Substitutions in a minibinder against a YlxR domain-containing protein

A tryptophan on a β-strand marked the site studied here, on the YlxR domain-containing protein of Candidatus Endolissoclinum faulkneri. The binder had 74 residues. Nothing was measured experimentally: all structures and effects on binding were computational predictions.

Target sequence: MVRFVVGNDNFILPDIEERLPGRGLWIFADRETISCAVEKRLFTWAAKQPVKVDSKLIDIVESLLKRRCLDTLSLARRLSLTITDNIKVRHIMETGAPGLLLEAVESTECAKAHLRSIVGSRSVISCLTKADFIKIFGRQDVLYTFVKSTSPINCLANKLLRDATRLNGVCLKKV

Starting binder sequence: RPRITVLVVGPDGNLYEVEIENLDPEDDDPRDLLRRIQDNPDIRRRLLERLRNLPDDPSVYTVNGLRFTIRKLR

Computed backbone of the complex, before any changes:
């Protein structure tokens, strides 16, 4: 879910960090559901006052979630929690090590099928692009990343999974 | 007993009031209750299933020591 609050100028603000004051309105993290809330004027109803909704509200939510995902992945790289070599990713997953698999949108269906056959119960994130991986890893050949889990509850892999799940729901789906 | 009330728009596009009561007397942090809902796929899945087909108004159920009371508002 994504939280929204009323700002000081009566604009509806997405609150991705859940730190802004106010009662808030929680909306299922899906582009169609957020659009429906705008069309039905549910922000006005929930706020019990006139509010202003930016026409780009959902794109702003997507942008904020993507920025958060990339910041978390960048930190995981700096802490040496990421593996980007396709052969090494296969090997670590075969050992049963806990973690999160990231696939670039541009990866082939053949490569996806192979890695997914050995991923087991681990989650797979497929909403990031090759350009996103270039931005993080500085290499054009990164299509897969494994993020190691350091804890079952509180780790960068779990934070990334939570944010990426919401991002996948609000992304504009062209494919 | 810690209680929080949140406004939720479900996948059906309807507005709900969701009251969440922590039945564990040792946990007093209501913000932790919200995070437990967001981070637990089973809790969210059950909430979404209830929101798609509410048998009663209000609908009441318990999951993992939390009592949920769901009322449709719009």
């Amino acid at each position: 879910m994504v939280r929204f609050v009323v700002g000081n100028d009566n604009f509806i603000l997405p609150d991705i960090e859940e730190r802004l004051p106010g009662r808030g309105l929680w909306i299922f993290a899906d582009r169609e559901t957020i659009s429906c809330a705008v069309e039905k004027r549910l922000f006005t109803w929930a706020a019990k006052q006139p509010v202003k909704v930016d026409s780009k509200l959902i794109d702003i939510v997507e942008s904020l979630l993507k920025r958060r995902c990339l910041d978390t992945l960048s930190l995981a790289r700096r802490l040496s929690l990421t593996i980007t070599d396709n052969i090494k990713v296969r090997h670590i997953m075969e050992t049963g090590a806990p973690g999160l698999l990231l696939e670039a949108v541009e990866s082939t269906e053949c490569a996806k099928a192979h890695l997914r056959s050995i991923v087991g119960s681990r989650s797979v994130i497929s909403c990031l692009t090759k350009a996103d991986f270039i931005k993080i890893f500085g290499r054009q050949d990164v299509l897969y990343t494994f993020v190691k889990s350091t804890s079952p509850i509180n780790c960068l892999a779990n934070k990334l999974l939570r944010d990426a799940t919401r991002l996948n729901g609000v992304c504009l789906k062209k494919v | 007993r810690p209680r929080i009330t949140v406004l939720v728009v479900g996948p059906d596009g309807n507005l709900y009031e969701v009251e969440i009561e922590n039945l564990d007397p040792e946990d007093d942090d209501p913000r932790d209750l919200l995070r437990r809902i967001q981070d637990n796929p089973d809790i969210r899945r059950r909430l979404l299933e209830r929101l798609r087909n509410l048998p009663d108004d209000p609908s009441v159920y318990t999951v993992n020591g939390l009592r949920f009371t769901i009322r449709k508002l719009r």

In the starting model, the binder's first strand paired with the target strand bearing that tryptophan, W26, through backbone hydrogen bonds from binder L7 and V9. The binder's second and fourth strands reached target W45, while its helix lay against target W26, F28 and R162. This design served as the current lead at the outset.

Trial 1 combined L7→Q in the first strand with D39→S in the helix. For binding to the target, the pair was predicted to be inconsequential. Glutamine kept the backbone bond to target W26 and the packing on A46, but not the packing on R23. Serine gave up the salt bridge to target R162, and binder E17 lost its own to R23. Neither salt bridge seemed essential, perhaps because water competes well for exposed charges. The lead was unchanged.

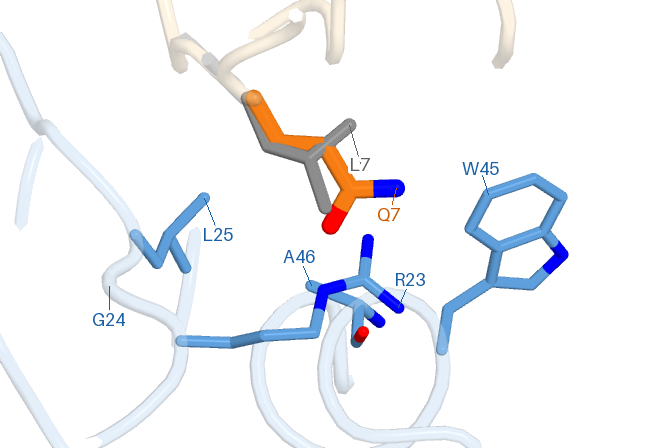
L7→Q near target R23, W45 and A46, with the old side chain gray, the new one orange and target residues blue. The close-ups each come from a single predicted structure, whose polar contacts are dashed; only those that persist from model to model count as bonds in the text.

Trial 2 made G13→N in the second strand and L73→H in the fourth. Against the current lead, the variant lost on predicted affinity. Asparagine preserved the backbone hydrogen bond to target K40, and histidine both packed on and hydrogen-bonded to target W45. However, the binder shifted, and its V9 lost contact with target L25 and the backbone bond to W26. The poorer strand pairing may have outweighed the new contacts, and both substitutions were dropped.

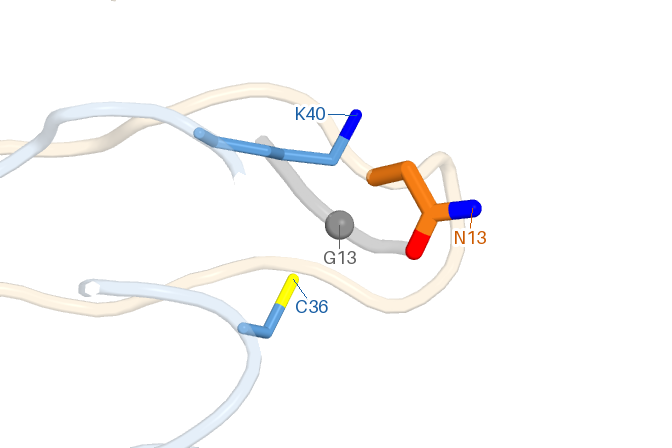
G13→N beside target C36 and K40, with the old binder overlaid on the new pose.

Trial 3 paired L15→Q in the second strand with L73→W. The variant, modelled with the target, was seemingly a far weaker binder and could not be placed reliably. Binder L15 had rested on target L42 and W45, and L73 on W45. A polar amide on that hydrophobic patch, a bulky indole crowding it, or both could have been responsible. Neither was kept.

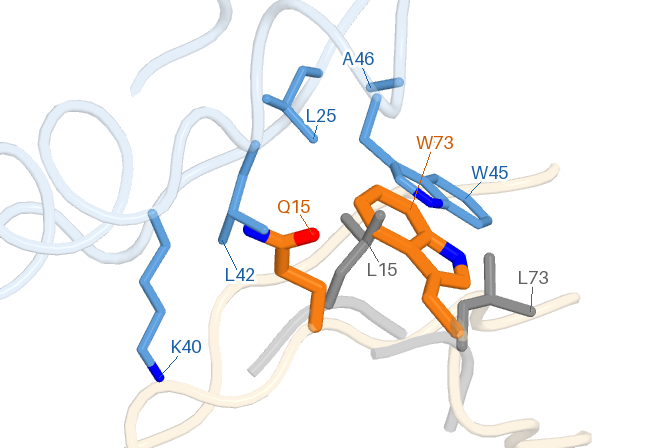
L15→Q and L73→W placed on the earlier pose, near target L42, W45 and A46.

Trial 4 tested L7→M alone. For this binder, the substitution was computed to be binding-neutral. Like glutamine, methionine retained the backbone bond to target W26 and the packing on A46, while the contacts of binder residues 7 and 17 with target R23 disappeared. This again suggested that R23 contributed little. The lead kept its leucine.

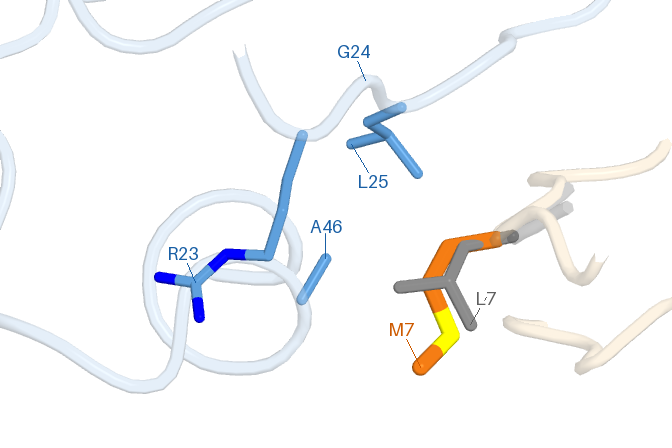
L7→M among target R23, G24, L25 and A46.

Trial 5 introduced N14→T and L15→M in the second strand. For binding to the target, the pair was predicted to be very harmful, and no dependable binding arrangement emerged. Binder N14 had only grazed target K40, whereas L15 had packed on L42 and W45. Since methionine is also hydrophobic, the patch may have required leucine's branched shape, although threonine could instead have disturbed the local backbone. Both were discarded.

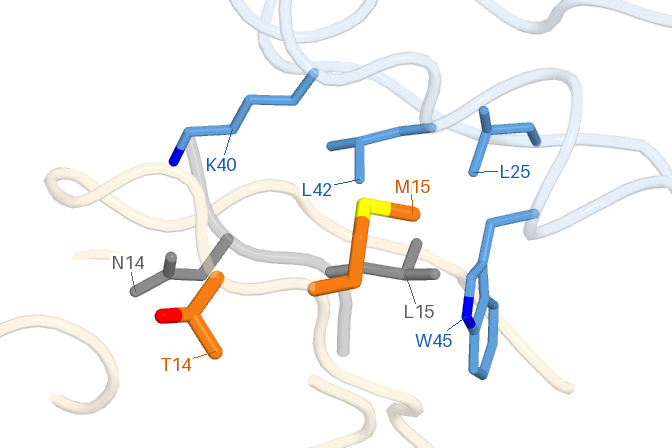
N14→T and L15→M placed on the earlier pose, near target K40, L42 and W45.

Trial 6 combined G10→A in the first strand with P41→E in the helix. Against the current lead, the variant won on predicted affinity. The contacts did not explain this: alanine, like glycine, just brushed target F28 and T33, and neither residue at position 41 held a persistent contact. Replacing a flexible glycine and a helix-straining proline may have steadied the binder. Both substitutions entered the lead.

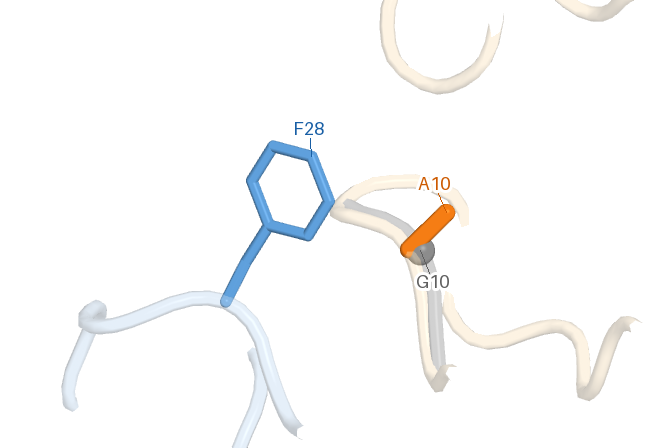
G10→A next to target F28.

Trial 7 made R44→L in the helix. Modelled in the complex, the variant was seemingly a stronger binder. The arginine had sat near the like charge of target R162, whereas leucine packed on target M1 and F28. Binder E41 now also packed on M1 and hydrogen-bonded to its backbone, and binder R45 reached F28 as L51 left it. Exchanging repulsion for hydrophobic contact probably seated the helix better, and L44 was carried forward.

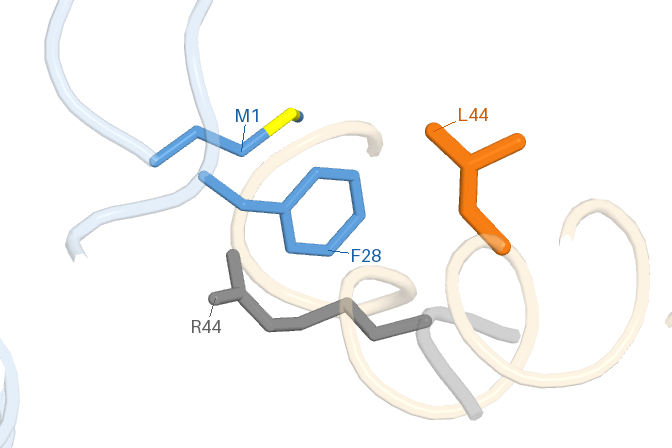
R44→L beside target M1 and F28, with the old binder overlaid on the new pose.

Trial 8 tested V8→K in the first strand. For this binder, the substitution was predicted to hinder binding severely, leaving no credible model of the complex. The valine had packed on target M1 and F28, between the binder residues that paired with the target's strand. A long, charged side chain there would probably have been stripped of water without compensation. V8 was retained.

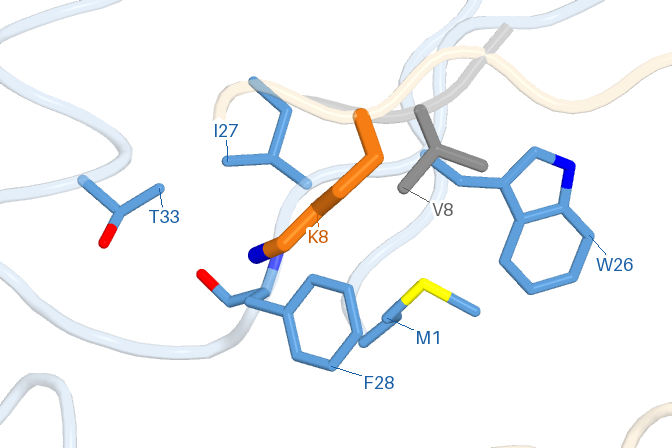
V8→K placed on the earlier pose, among target M1, W26 and F28.

Trial 9 joined V9→L in the first strand to Q38→I in the helix. For binding to the target, the combination was computed to be harmful. Leucine kept the backbone bonds but traded packing on target L25 for T33, while binder G13 lost its bond to target K40 and binder L15 left L42. Isoleucine exchanged a hydrogen bond to target E18 for packing on E18 and W26. The larger residue at position 9 may have lifted the second strand away, though isoleucine could have contributed. Neither was adopted.

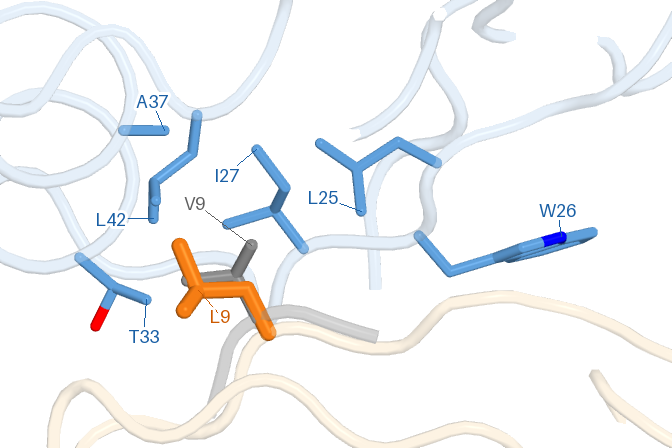
V9→L among target L25, I27, T33, A37 and L42.

Trial 10 made L34→M and Q38→L, both in the helix. Against the current lead, the variant came out ahead on predicted affinity. Binder L34 had by then been only skimming target W26, and methionine packed on it. L38 gave up the hydrogen bond to target E18, stayed against R162 and also reached W26, while binder N14 gained a hydrogen bond to target K40. Fuller nonpolar cover of the indole was a plausible cause, and the pair was carried forward.

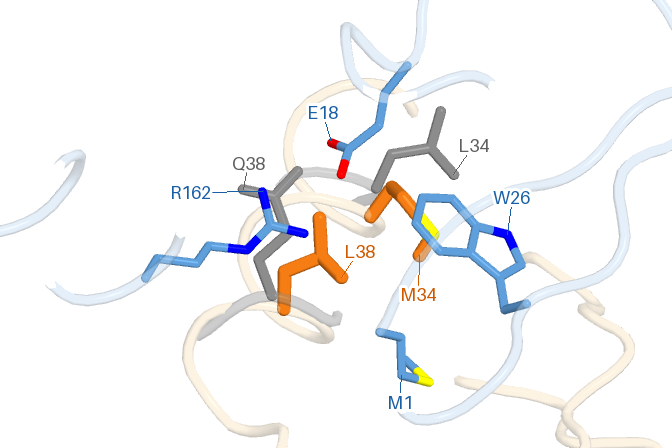
L34→M and Q38→L near target E18, W26 and R162.

Trial 11 combined L44→M in the helix with L73→I in the fourth strand. The modelled variant was seemingly a weaker binder. Methionine lost target F28 and scarcely reached M1, and isoleucine no longer held target W45. Binder E41 also released M1. A new salt bridge from binder R35 to target E18 and new packing farther along the helix evidently did not compensate, and both leucines stayed.

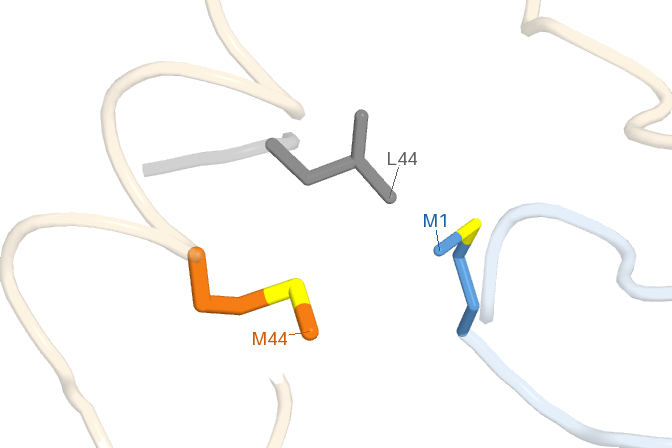
L44→M near target M1, with the old binder overlaid on the new pose.

Trial 12 tested M34→V alone. For this binder, the substitution was expected to hinder binding. Valine still packed on target W26, but binder L38 moved from target R162 to M1, and the bond from binder N14 to target K40 was lost. A short, β-branched residue probably covered the ring less well and suited the helix less. M34 remained in the lead.

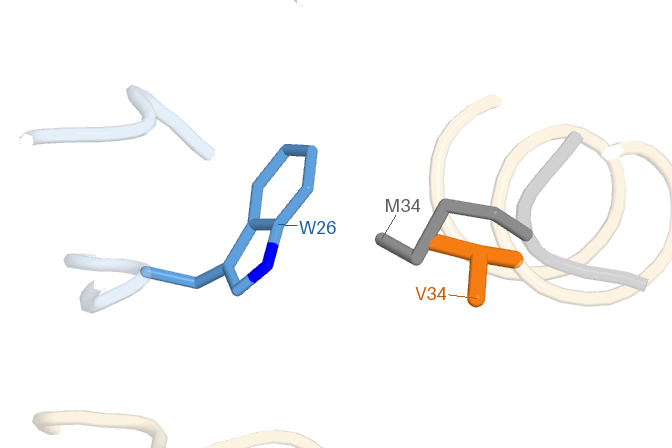
M34→V against target W26.

Trial 13 paired L7→N with D27→P in a binder loop. For binding to the target, these were predicted to be detrimental. Asparagine kept the backbone bond to target W26 but, unlike glutamine or methionine, lost A46 as well as R23. Binder E41 also came away from target M1 and F28. Position 27 made no lasting contact in either form, so any effect of proline was presumably indirect. Both were dropped.

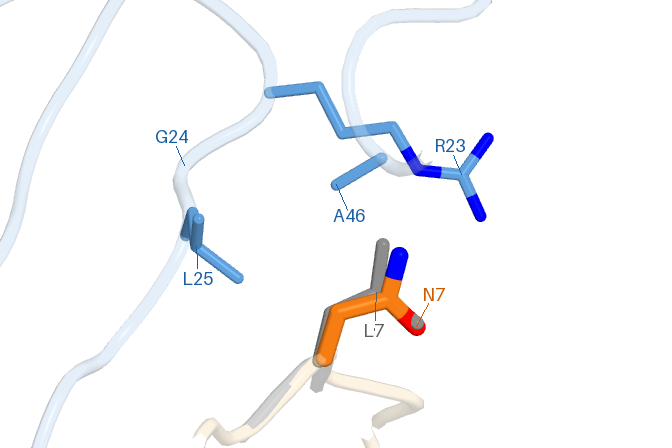
L7→N near target R23, L25 and A46.

Trial 14 made V8→S and E41→D. Against the current lead, the variant lost heavily on predicted affinity, and its position on the target was unresolved. Both original residues had packed on target M1 and F28, and E41 had bonded to the M1 backbone. Serine offered little nonpolar surface, in keeping with the lysine result, and aspartate may have been too short to reach. The lead was unchanged.

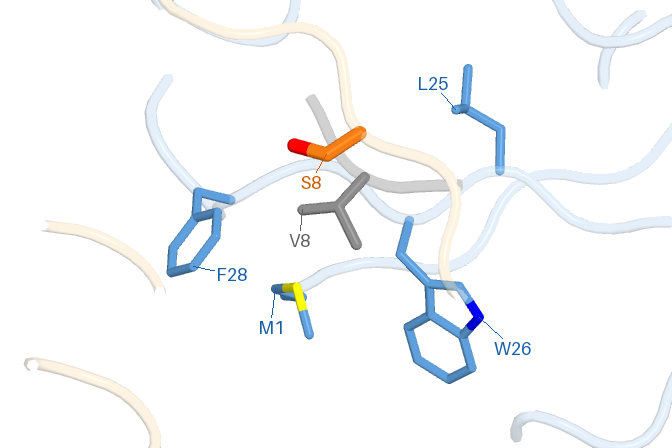
V8→S placed on the earlier pose, near target M1, W26 and F28.

Trial 15 combined L7→M with E41→R. In the modelled complex, the variant was seemingly a much weaker binder. Methionine behaved as before, but arginine lost the glutamate's contacts with target M1 and F28. Binder L44 also lost both residues, and binder R45 lost F28. Because L7→M alone had been neutral in an earlier background, the charge reversal was the likelier cause. Neither was kept.

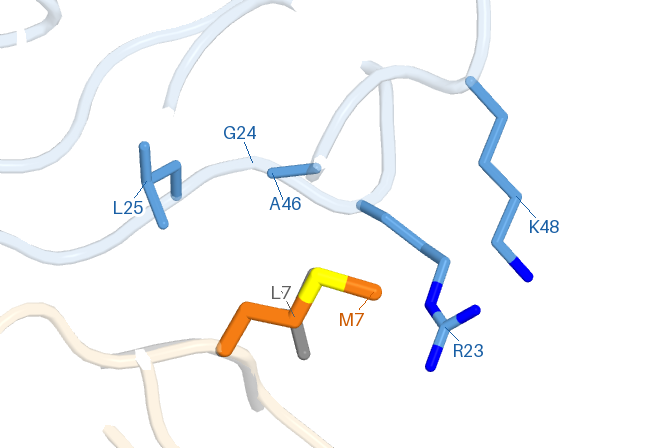
L7→M near target R23, L25, A46 and K48.

Trial 16 introduced L7→I and, in the loop after the first strand, P11→E. For this binder, the pair was computed to hinder binding greatly. Isoleucine packed on target L25 in place of R23 and A46. Glutamate still touched target F28, but binder G13 and N14 lost their bonds to target K40, and binder E41 its bond to M1. Removing proline may have loosened the turn facing K40, although the two effects were not separated. Both were rejected.

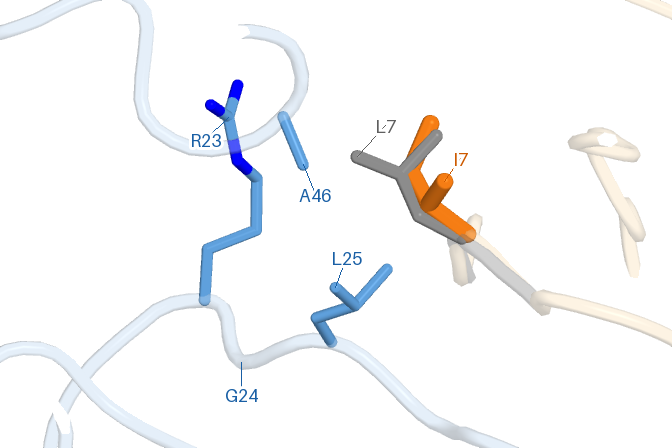
L7→I among target R23, G24, L25 and A46.

The best design overall was that of trial 10, carrying G10→A, L34→M, Q38→L, P41→E and R44→L. It was predicted to bind far better than the starting design, with a confidently modelled interface.

Final binder sequence: RPRITVLVVAPDGNLYEVEIENLDPEDDDPRDLMRRILDNEDILRRLLERLRNLPDDPSVYTVNGLRFTIRKLR

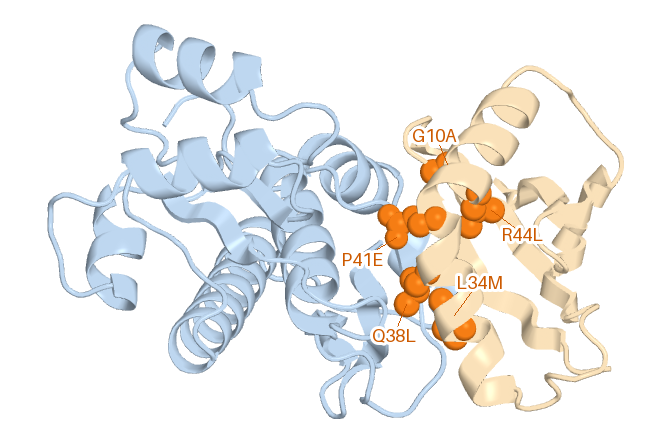
The final complex, with the target pale blue, the binder pale orange and side chains differing from the start as orange spheres.

Taken together, the predictions favored a binder strand paired with target W26 and F28, with compact hydrophobic valines at binder positions 8 and 9. Position 7 tolerated leucine, methionine or glutamine, each of which reached target A46. In the helix, they favored methionine at 34 and leucine at 38 over target W26, and glutamate at 41 and leucine at 44 against target M1 and F28. Leucine at 15 and 73 suited the patch around target W45, and the best model retained binder P11, G13 and N14 in the stretch approaching target K40, though these preferences rested on paired substitutions. The salt bridges to target R23 and R162 appeared dispensable. The predictions argued against charged or polar residues at binder position 8, valine at 34, arginine at 41 or 44, and changes that gained peripheral contacts while loosening the strand pairing or the packing on target M1 and F28.